The target is the Plantibacter protein Bacteriocin-protection, YdeI or OmpD-Associated.

Target sequence: MGRHADVGAAPLSATGTVVRLRPDLEEAIDDAGRLSFFRGLPNSAQRELAMWVERSDDAHRDARIEAVIELLAQRAVELRTAAPARTAGGQRR

Starting minibinder: SIFRRAKRKMRRERAELPSPGGRELIQILIRMVEEFERMGREEAREAVRLLAVAVNEVVAFFRRNQ

The predicted pose of the binder on its target:
């Protein structure tokens, strides 16, 4: 049933709350190696992308998941090439 | 402003894309830019630049899958 939460218009209320993904979307993002990057997006962006996938019917769901992964792949690739591998942290004592 | 330029590009790409699902996704990107613009943080500028590039990938994806 629908949730009766005063969720709607609160502009900053969701900061720090983990956006829930259904398992097929989360696994697809994780399999693409982009889950950490996805979680680095603003929560509103995570929510909008997740809702866009959920609004589709079953016939279009896989295509929307693929489109999200294509979007995320571009972001992660550019970030990795801009920051070459760091030296291992000097955690030694 | 980088936000206005990104939104203009996204609106143009949305108008030319025949796929309804693709247009909805680009509309989400436009709202993300508006949210970053409202935040007013320097980090938002880099995020918007990356989103403007991502529009190219969204358009390419939906054109391949027409």
């Amino acid at each position: 049933m629908g949730r009766h939460a005063d969720v709607g218009a609160a502009p900053l209320s969701a900061t720090g709350t983990v956006v829930r993904l259904r398992p097929d979307l989360e696994e697809a993002i994780d399999d693409a190696g982009r889950l950490s990057f996805f979680r680095g997006l603003p929560n509103s962006a995570q929510r909008e992308l997740a809702m866009w996938v959920e609004r589709s019917d079953d016939a279009h769901r896989d295509a929307r998941i693929e489109a999200v992964i294509e979007l995320l792949a571009q972001r992660a690739v550019e970030l990795r090439t801009a920051a070459p591998a760091r030296t291992a942290g000097g955690q030694r004592r | 402003s980088i936000f206005r330029r990104a939104k203009r590009k996204m609106r143009r790409e949305r108008a030319e894309l025949p796929s309804p699902g693709g247009r909805e996704l680009i509309q989400i990107l436009i709202r993300m830019v508006e949210e970053f613009e409202r935040m007013g943080r320097e980090e938002a500028r880099e995020a918007v630049r990356l989103l403007a590039v991502a529009v190219n990938e969204v358009v390419a994806f939906f054109r391949r899958n027409q």

The structures and outcomes here are all computed predictions, and none has been checked by experiment.

Does the binder bind the target better with L25N and F61I?

No, it is predicted to bind worse, so the start remains the reference, the best design so far. Originally, L25 on binder helix 2 rests against target W52, and F61 on helix 3 covers target E66 and A67. Both swaps reduce nonpolar surface, a plausible cost, but the variant cannot be placed reliably.

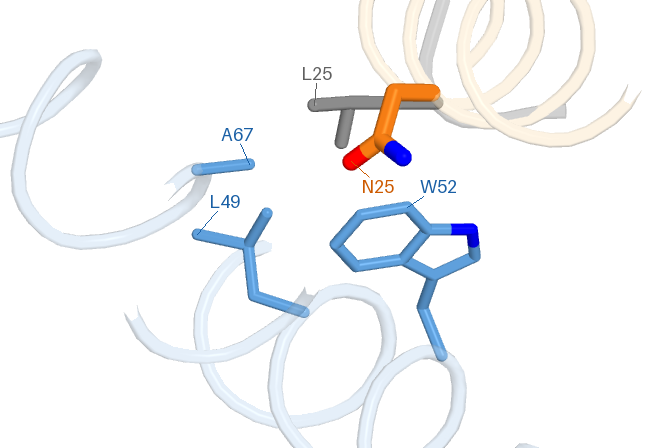
L25N overlaid on the earlier pose near target L49, W52 and A67, with the old side chain gray, the new orange and the target's residues blue. Dashes in these pictures mark polar contacts in a single prediction; the text goes by what most predictions agree on, which may be fewer bonds.

Can I order G21D with F61Y without worrying about losing binding?

Yes, binding is predicted to improve, and this becomes the reference. On helix 2, G21 only grazes target W52 and R64, whereas D21 lies against the tryptophan and forms a salt bridge with the arginine. Y61 adds contact with target E70 and a hydrogen bond to the A63 backbone. Either swap could be responsible.

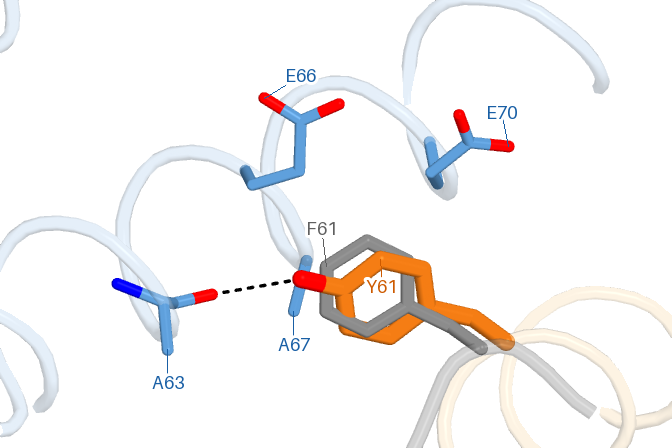
F61Y beside target A63, E66, A67 and E70.

Could you tell me whether E57R tends to improve or spoil binding?

It tends to improve predicted binding, and is kept. On helix 3, E57 hardly reaches the target, while R57 hydrogen-bonds to the backbone of target E70, L71 and A73. Arginine can donate hydrogen bonds to carbonyls, and removing a negative charge near E70 may also help.

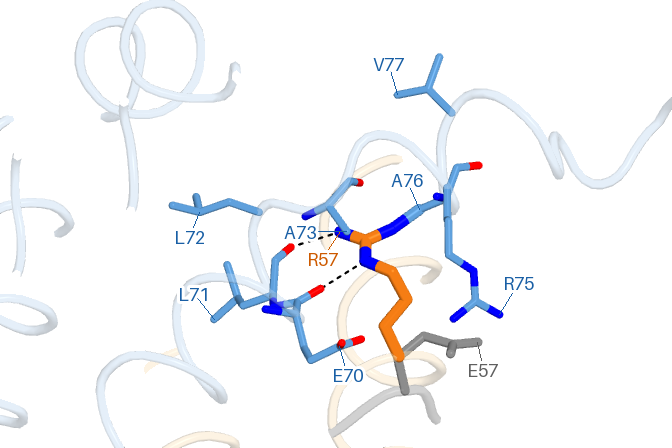
E57R with target E70, L71 and A73.

Assume L29M is introduced. Is binding predicted to drop?

No, it is predicted to rise, and M29 joins the reference. Both side chains reach from helix 2 to target L71. Flexible, unbranched methionine may fit more comfortably, though the contacts show no clear reason.

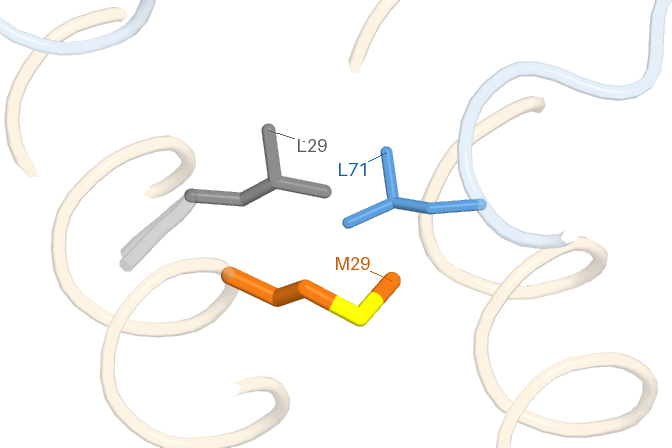
L29M beside target L71.

Is combining D21G, M29L, F36M and L50I harmful or helpful to the complex?

Very harmful, by prediction, so the reference stands. G21 makes a backbone hydrogen bond to target W52 but gives up the salt bridge to target R64, and M29L undoes the previous step. On helix 2, M36 only skims target L41 and P42, which F36 covers, while I50 on helix 3 gains contact with target Q74. Several losses may add up.

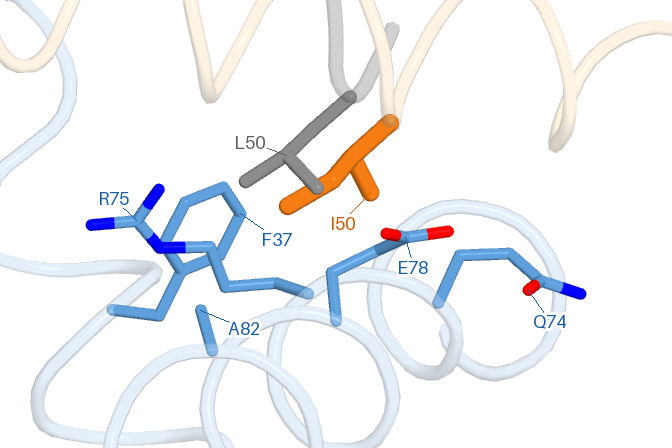
L50I near target F37, Q74 and A82.

Good or bad for binding: L25P, I28R, A54G and F62A together?

Very bad in the prediction, and none is kept. In the reference, these four binder residues make nonpolar contacts across target L49, W52, A67 and L71. The variant has no trustworthy placement, but proline and glycine tend to destabilize helices, arginine brings charge to a greasy patch, and alanine cannot fill a ring's space.

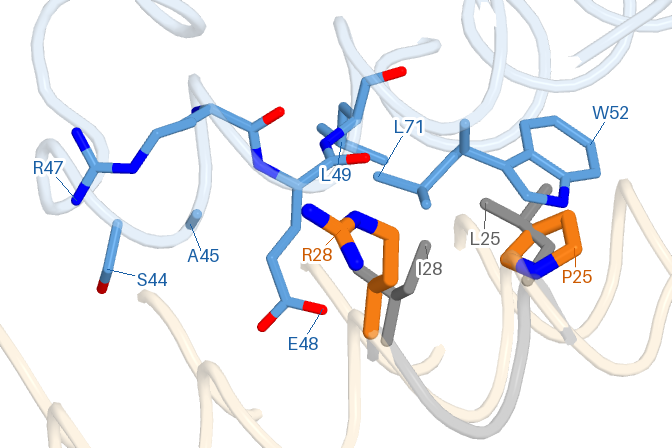
I28R and L25P overlaid on the earlier pose near target E48, L49, W52 and L71.

Does the binder do better with L50I and Y61F?

No, predicted binding is about the same, and the reference stays. I50 settles against target F37, which L50 only brushes. F61 loses the hydrogen bond to target A63 but still covers E66, A67 and E70, suggesting that the ring matters more than the hydroxyl.

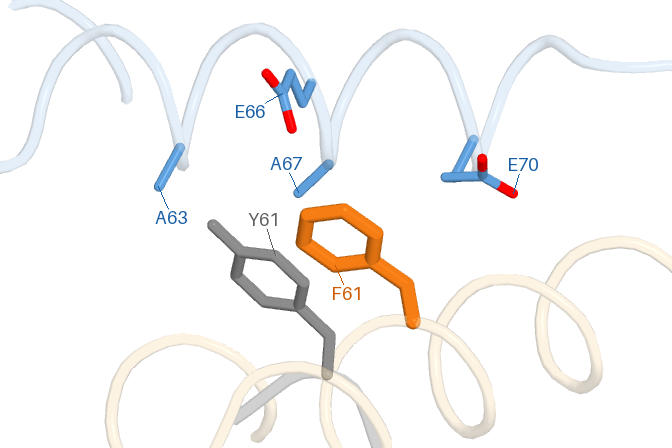
Y61F beside target A63, E66, A67 and E70.

Can I order F36Y, A47I, R57N and Y61F together without losing binding?

Yes, binding is expected to improve, and all four enter the reference. Y36 keeps target P42 but loses L41, and I47 on helix 3 just reaches target F37. Neutral N57 retains a hydrogen bond to the target's E70 backbone, loses the one to A73, and avoids placing a positive charge near target R75. F61 trades its hydrogen bond to target A63 for packing. Less repulsion may help, but this step isolates no single swap.

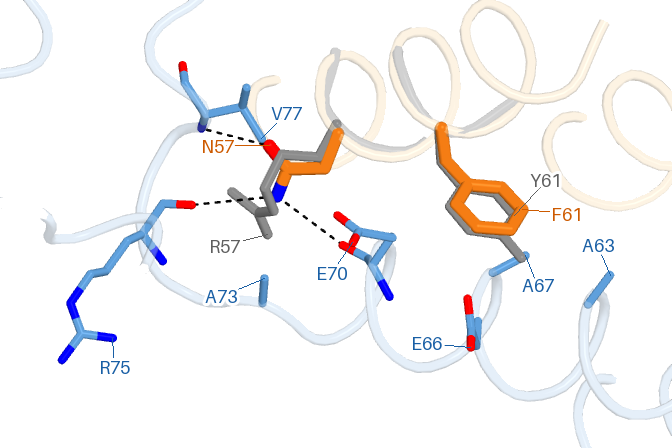
R57N and Y61F near target A63, E70 and R75, with the old binder overlaid on the new pose.

Would you let me know whether M39S with N57R tends to improve or spoil binding?

It seems to do neither in the prediction, so the reference holds. On helix 2, small S39 loses methionine's contact with target P42. R57 exchanges the hydrogen bond to target E70 for a salt bridge with target E78. The effects may cancel, or both may be small.

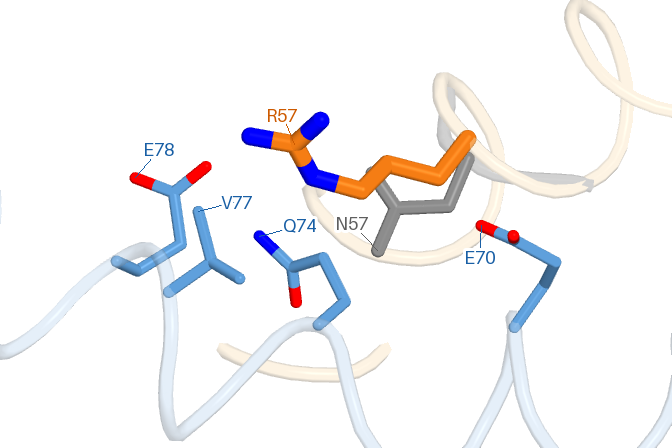
N57R near target E70 and E78, with the old binder overlaid on the new pose.

Suppose Y36N and N57W are introduced. Is binding predicted to drop?

Yes, it is predicted to drop sharply, and neither is kept. N36 scarcely reaches target P42, and bulky W57 bonds to target Q74 instead of the E70 backbone. Losing the ring against proline, the backbone bond or both may outweigh a new salt bridge from the binder's R64 to target E70.

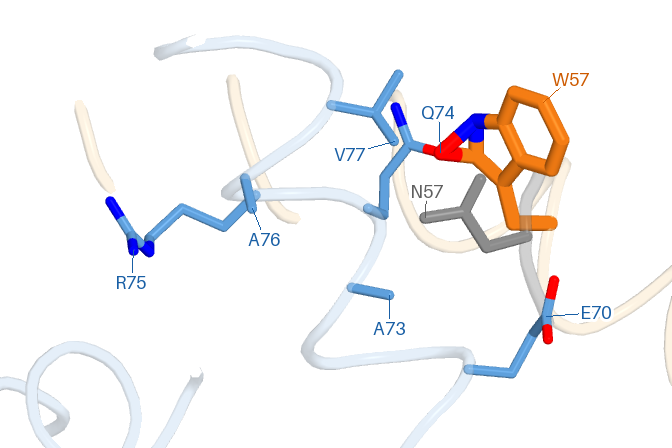
N57W with target E70, A73 and Q74.

Is Y36F with F61R harmful or helpful to the complex?

Harmful, as modelled, so the reference is unchanged. F36 keeps target P42 and regains L41. R61 forms a salt bridge with target E66 but loses the ring's contacts with A63 and E70. An exposed charge pair may be poor compensation, although the lost hydroxyl at binder position 36 could also matter.

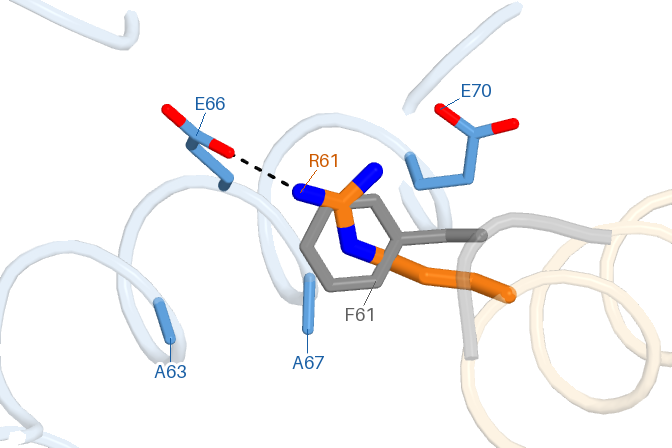
F61R beside target A63, E66, A67 and E70.

Good or bad for binding: M29W?

Bad, with a large predicted loss, so M29 stays. Tryptophan touches target L49 as well as L71, but binder N57 and F61 lose packing against target E70 and A63, respectively. The big ring may nudge helix 3 out of position.

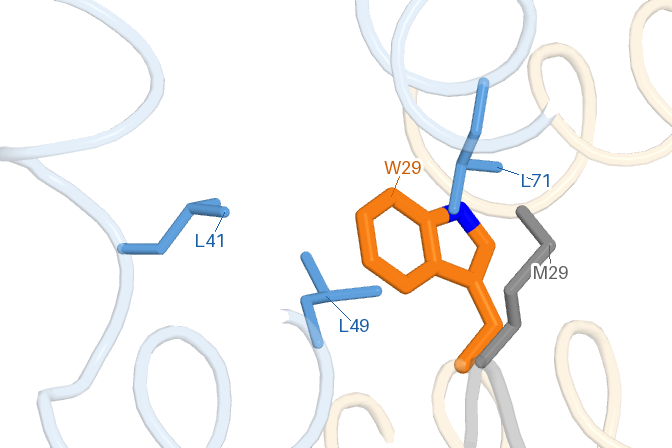
M29W among target L41, L49 and L71.

Does the binder bind better with M29F?

No, it is predicted to bind far worse, and M29 again stays. Phenylalanine still meets target L71, while binder F61 loses target A63. Since leucine, tryptophan and phenylalanine all trail methionine, this site seems to need a slender, adaptable chain.

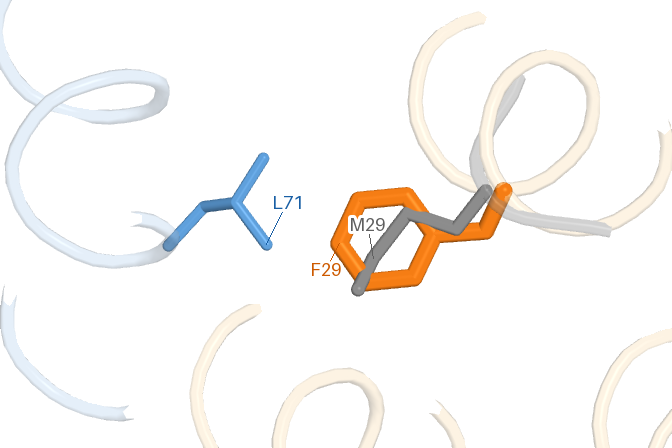
M29F beside target L71.

Can I order L25F with Y36L without worrying about binding?

No, predicted binding drops, and the pair is set aside. F25 adds target L49 and V68 to leucine's contacts, and L36 still meets target P42. Other contacts shift both ways, with binder E35 losing its hydrogen bond to target S44. Extra bulk at 25 or the missing ring at 36 may worsen the fit.

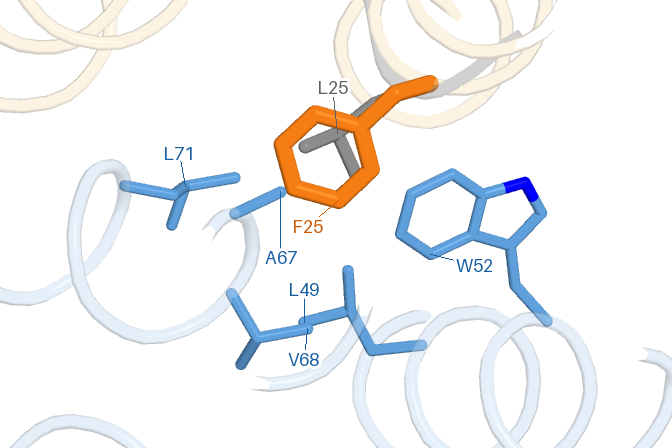
L25F among target L49, W52, A67, V68 and L71.

May I ask whether E24W with L50Y tends to improve or spoil binding?

It tends to spoil predicted binding badly, so the reference stands. On helix 2, E24 hydrogen-bonds to target W52 and pairs with target R64, whereas W24 merely lies against target W52 and R55. Y50 gains hydrogen bonds to the target backbone at L71, L72 and Q74. Losing glutamate's polar contacts may outweigh these, though neither swap is tested alone.

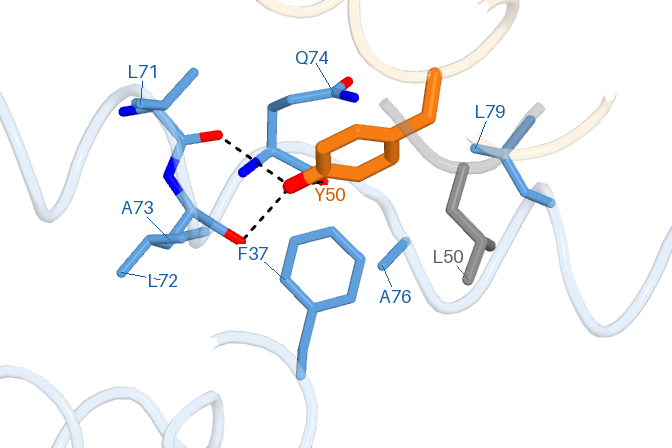
L50Y with target F37, L71, L72 and Q74.

Assume N56D is introduced. Is binding predicted to fall?

No, it is predicted to stay level, and N56 is retained. Neither side chain at this helix 3 position makes lasting contact with the target, which probably explains why the added charge matters little.

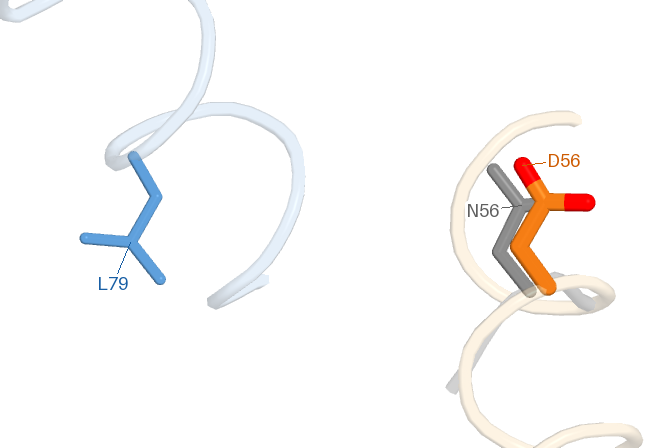
N56D shown with target L79.

Is A54Y with N56I harmful or helpful to the complex?

Harmful, according to the prediction, and neither is adopted. Small A54 on helix 3 sits against target L71, while Y54 instead reaches target F37, Q74 and V77, and binder E35 loses its bond to target S44. I56 stays clear of the target, so tyrosine's bulk is the likelier cause, though this step cannot prove it.

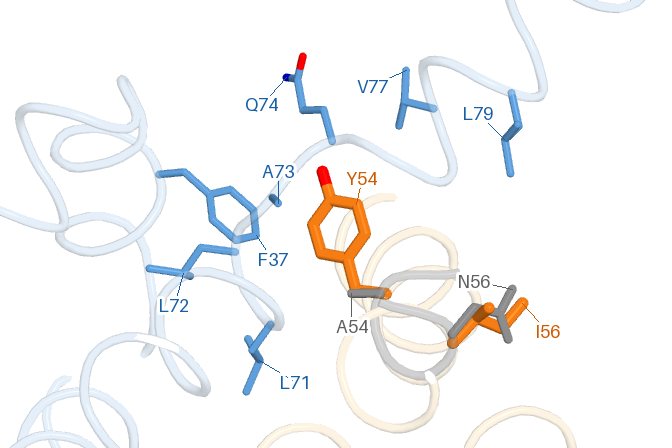
A54Y and N56I with target F37, L71, Q74 and V77.

Which design comes out best overall?

It is the reference carrying G21D, L29M, F36Y, A47I and E57N, which is predicted to bind far better than the start: SIFRRAKRKMRRERAELPSPDGRELIQIMIRMVEEYERMGREEAREIVRLLAVAVNNVVAFFRRNQ

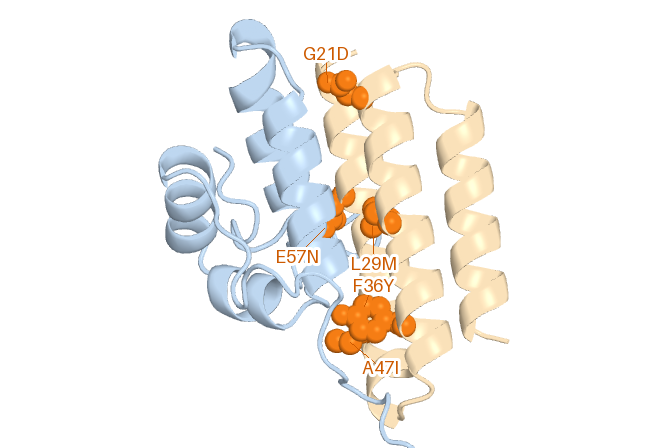
The final complex, with the target pale blue, the binder pale orange and side chains that differ from the start as orange spheres.

What does this target want from a binder?

The predictions favor a closely fitted nonpolar center. Binder L25, I28 and M29 cover target L49, W52, A67 and L71, supported by small A54, V58 and F62. Flexible methionine is the best residue tried at 29. Aromatic rings appear to suit position 61, across target A63, E66, A67 and E70, and position 36, against target P42, with binder M32 nearby on target L41 and A45.

Around that center, they favor acidic D21 and E24 facing target W52 and R64, binder R31 paired with target E48, and binder E35 bonded to target S44. At position 57, asparagine or arginine can donate hydrogen bonds to the target backbone, while position 56 appears to matter little.

They argue against rings at 29 and, less certainly because those swaps come in groups, against extra bulk at 25 or 54, removing the acids at 21 or 24, and putting polar or helix-breaking residues in the center. A larger side chain that touches more of this target often comes with weaker predicted binding.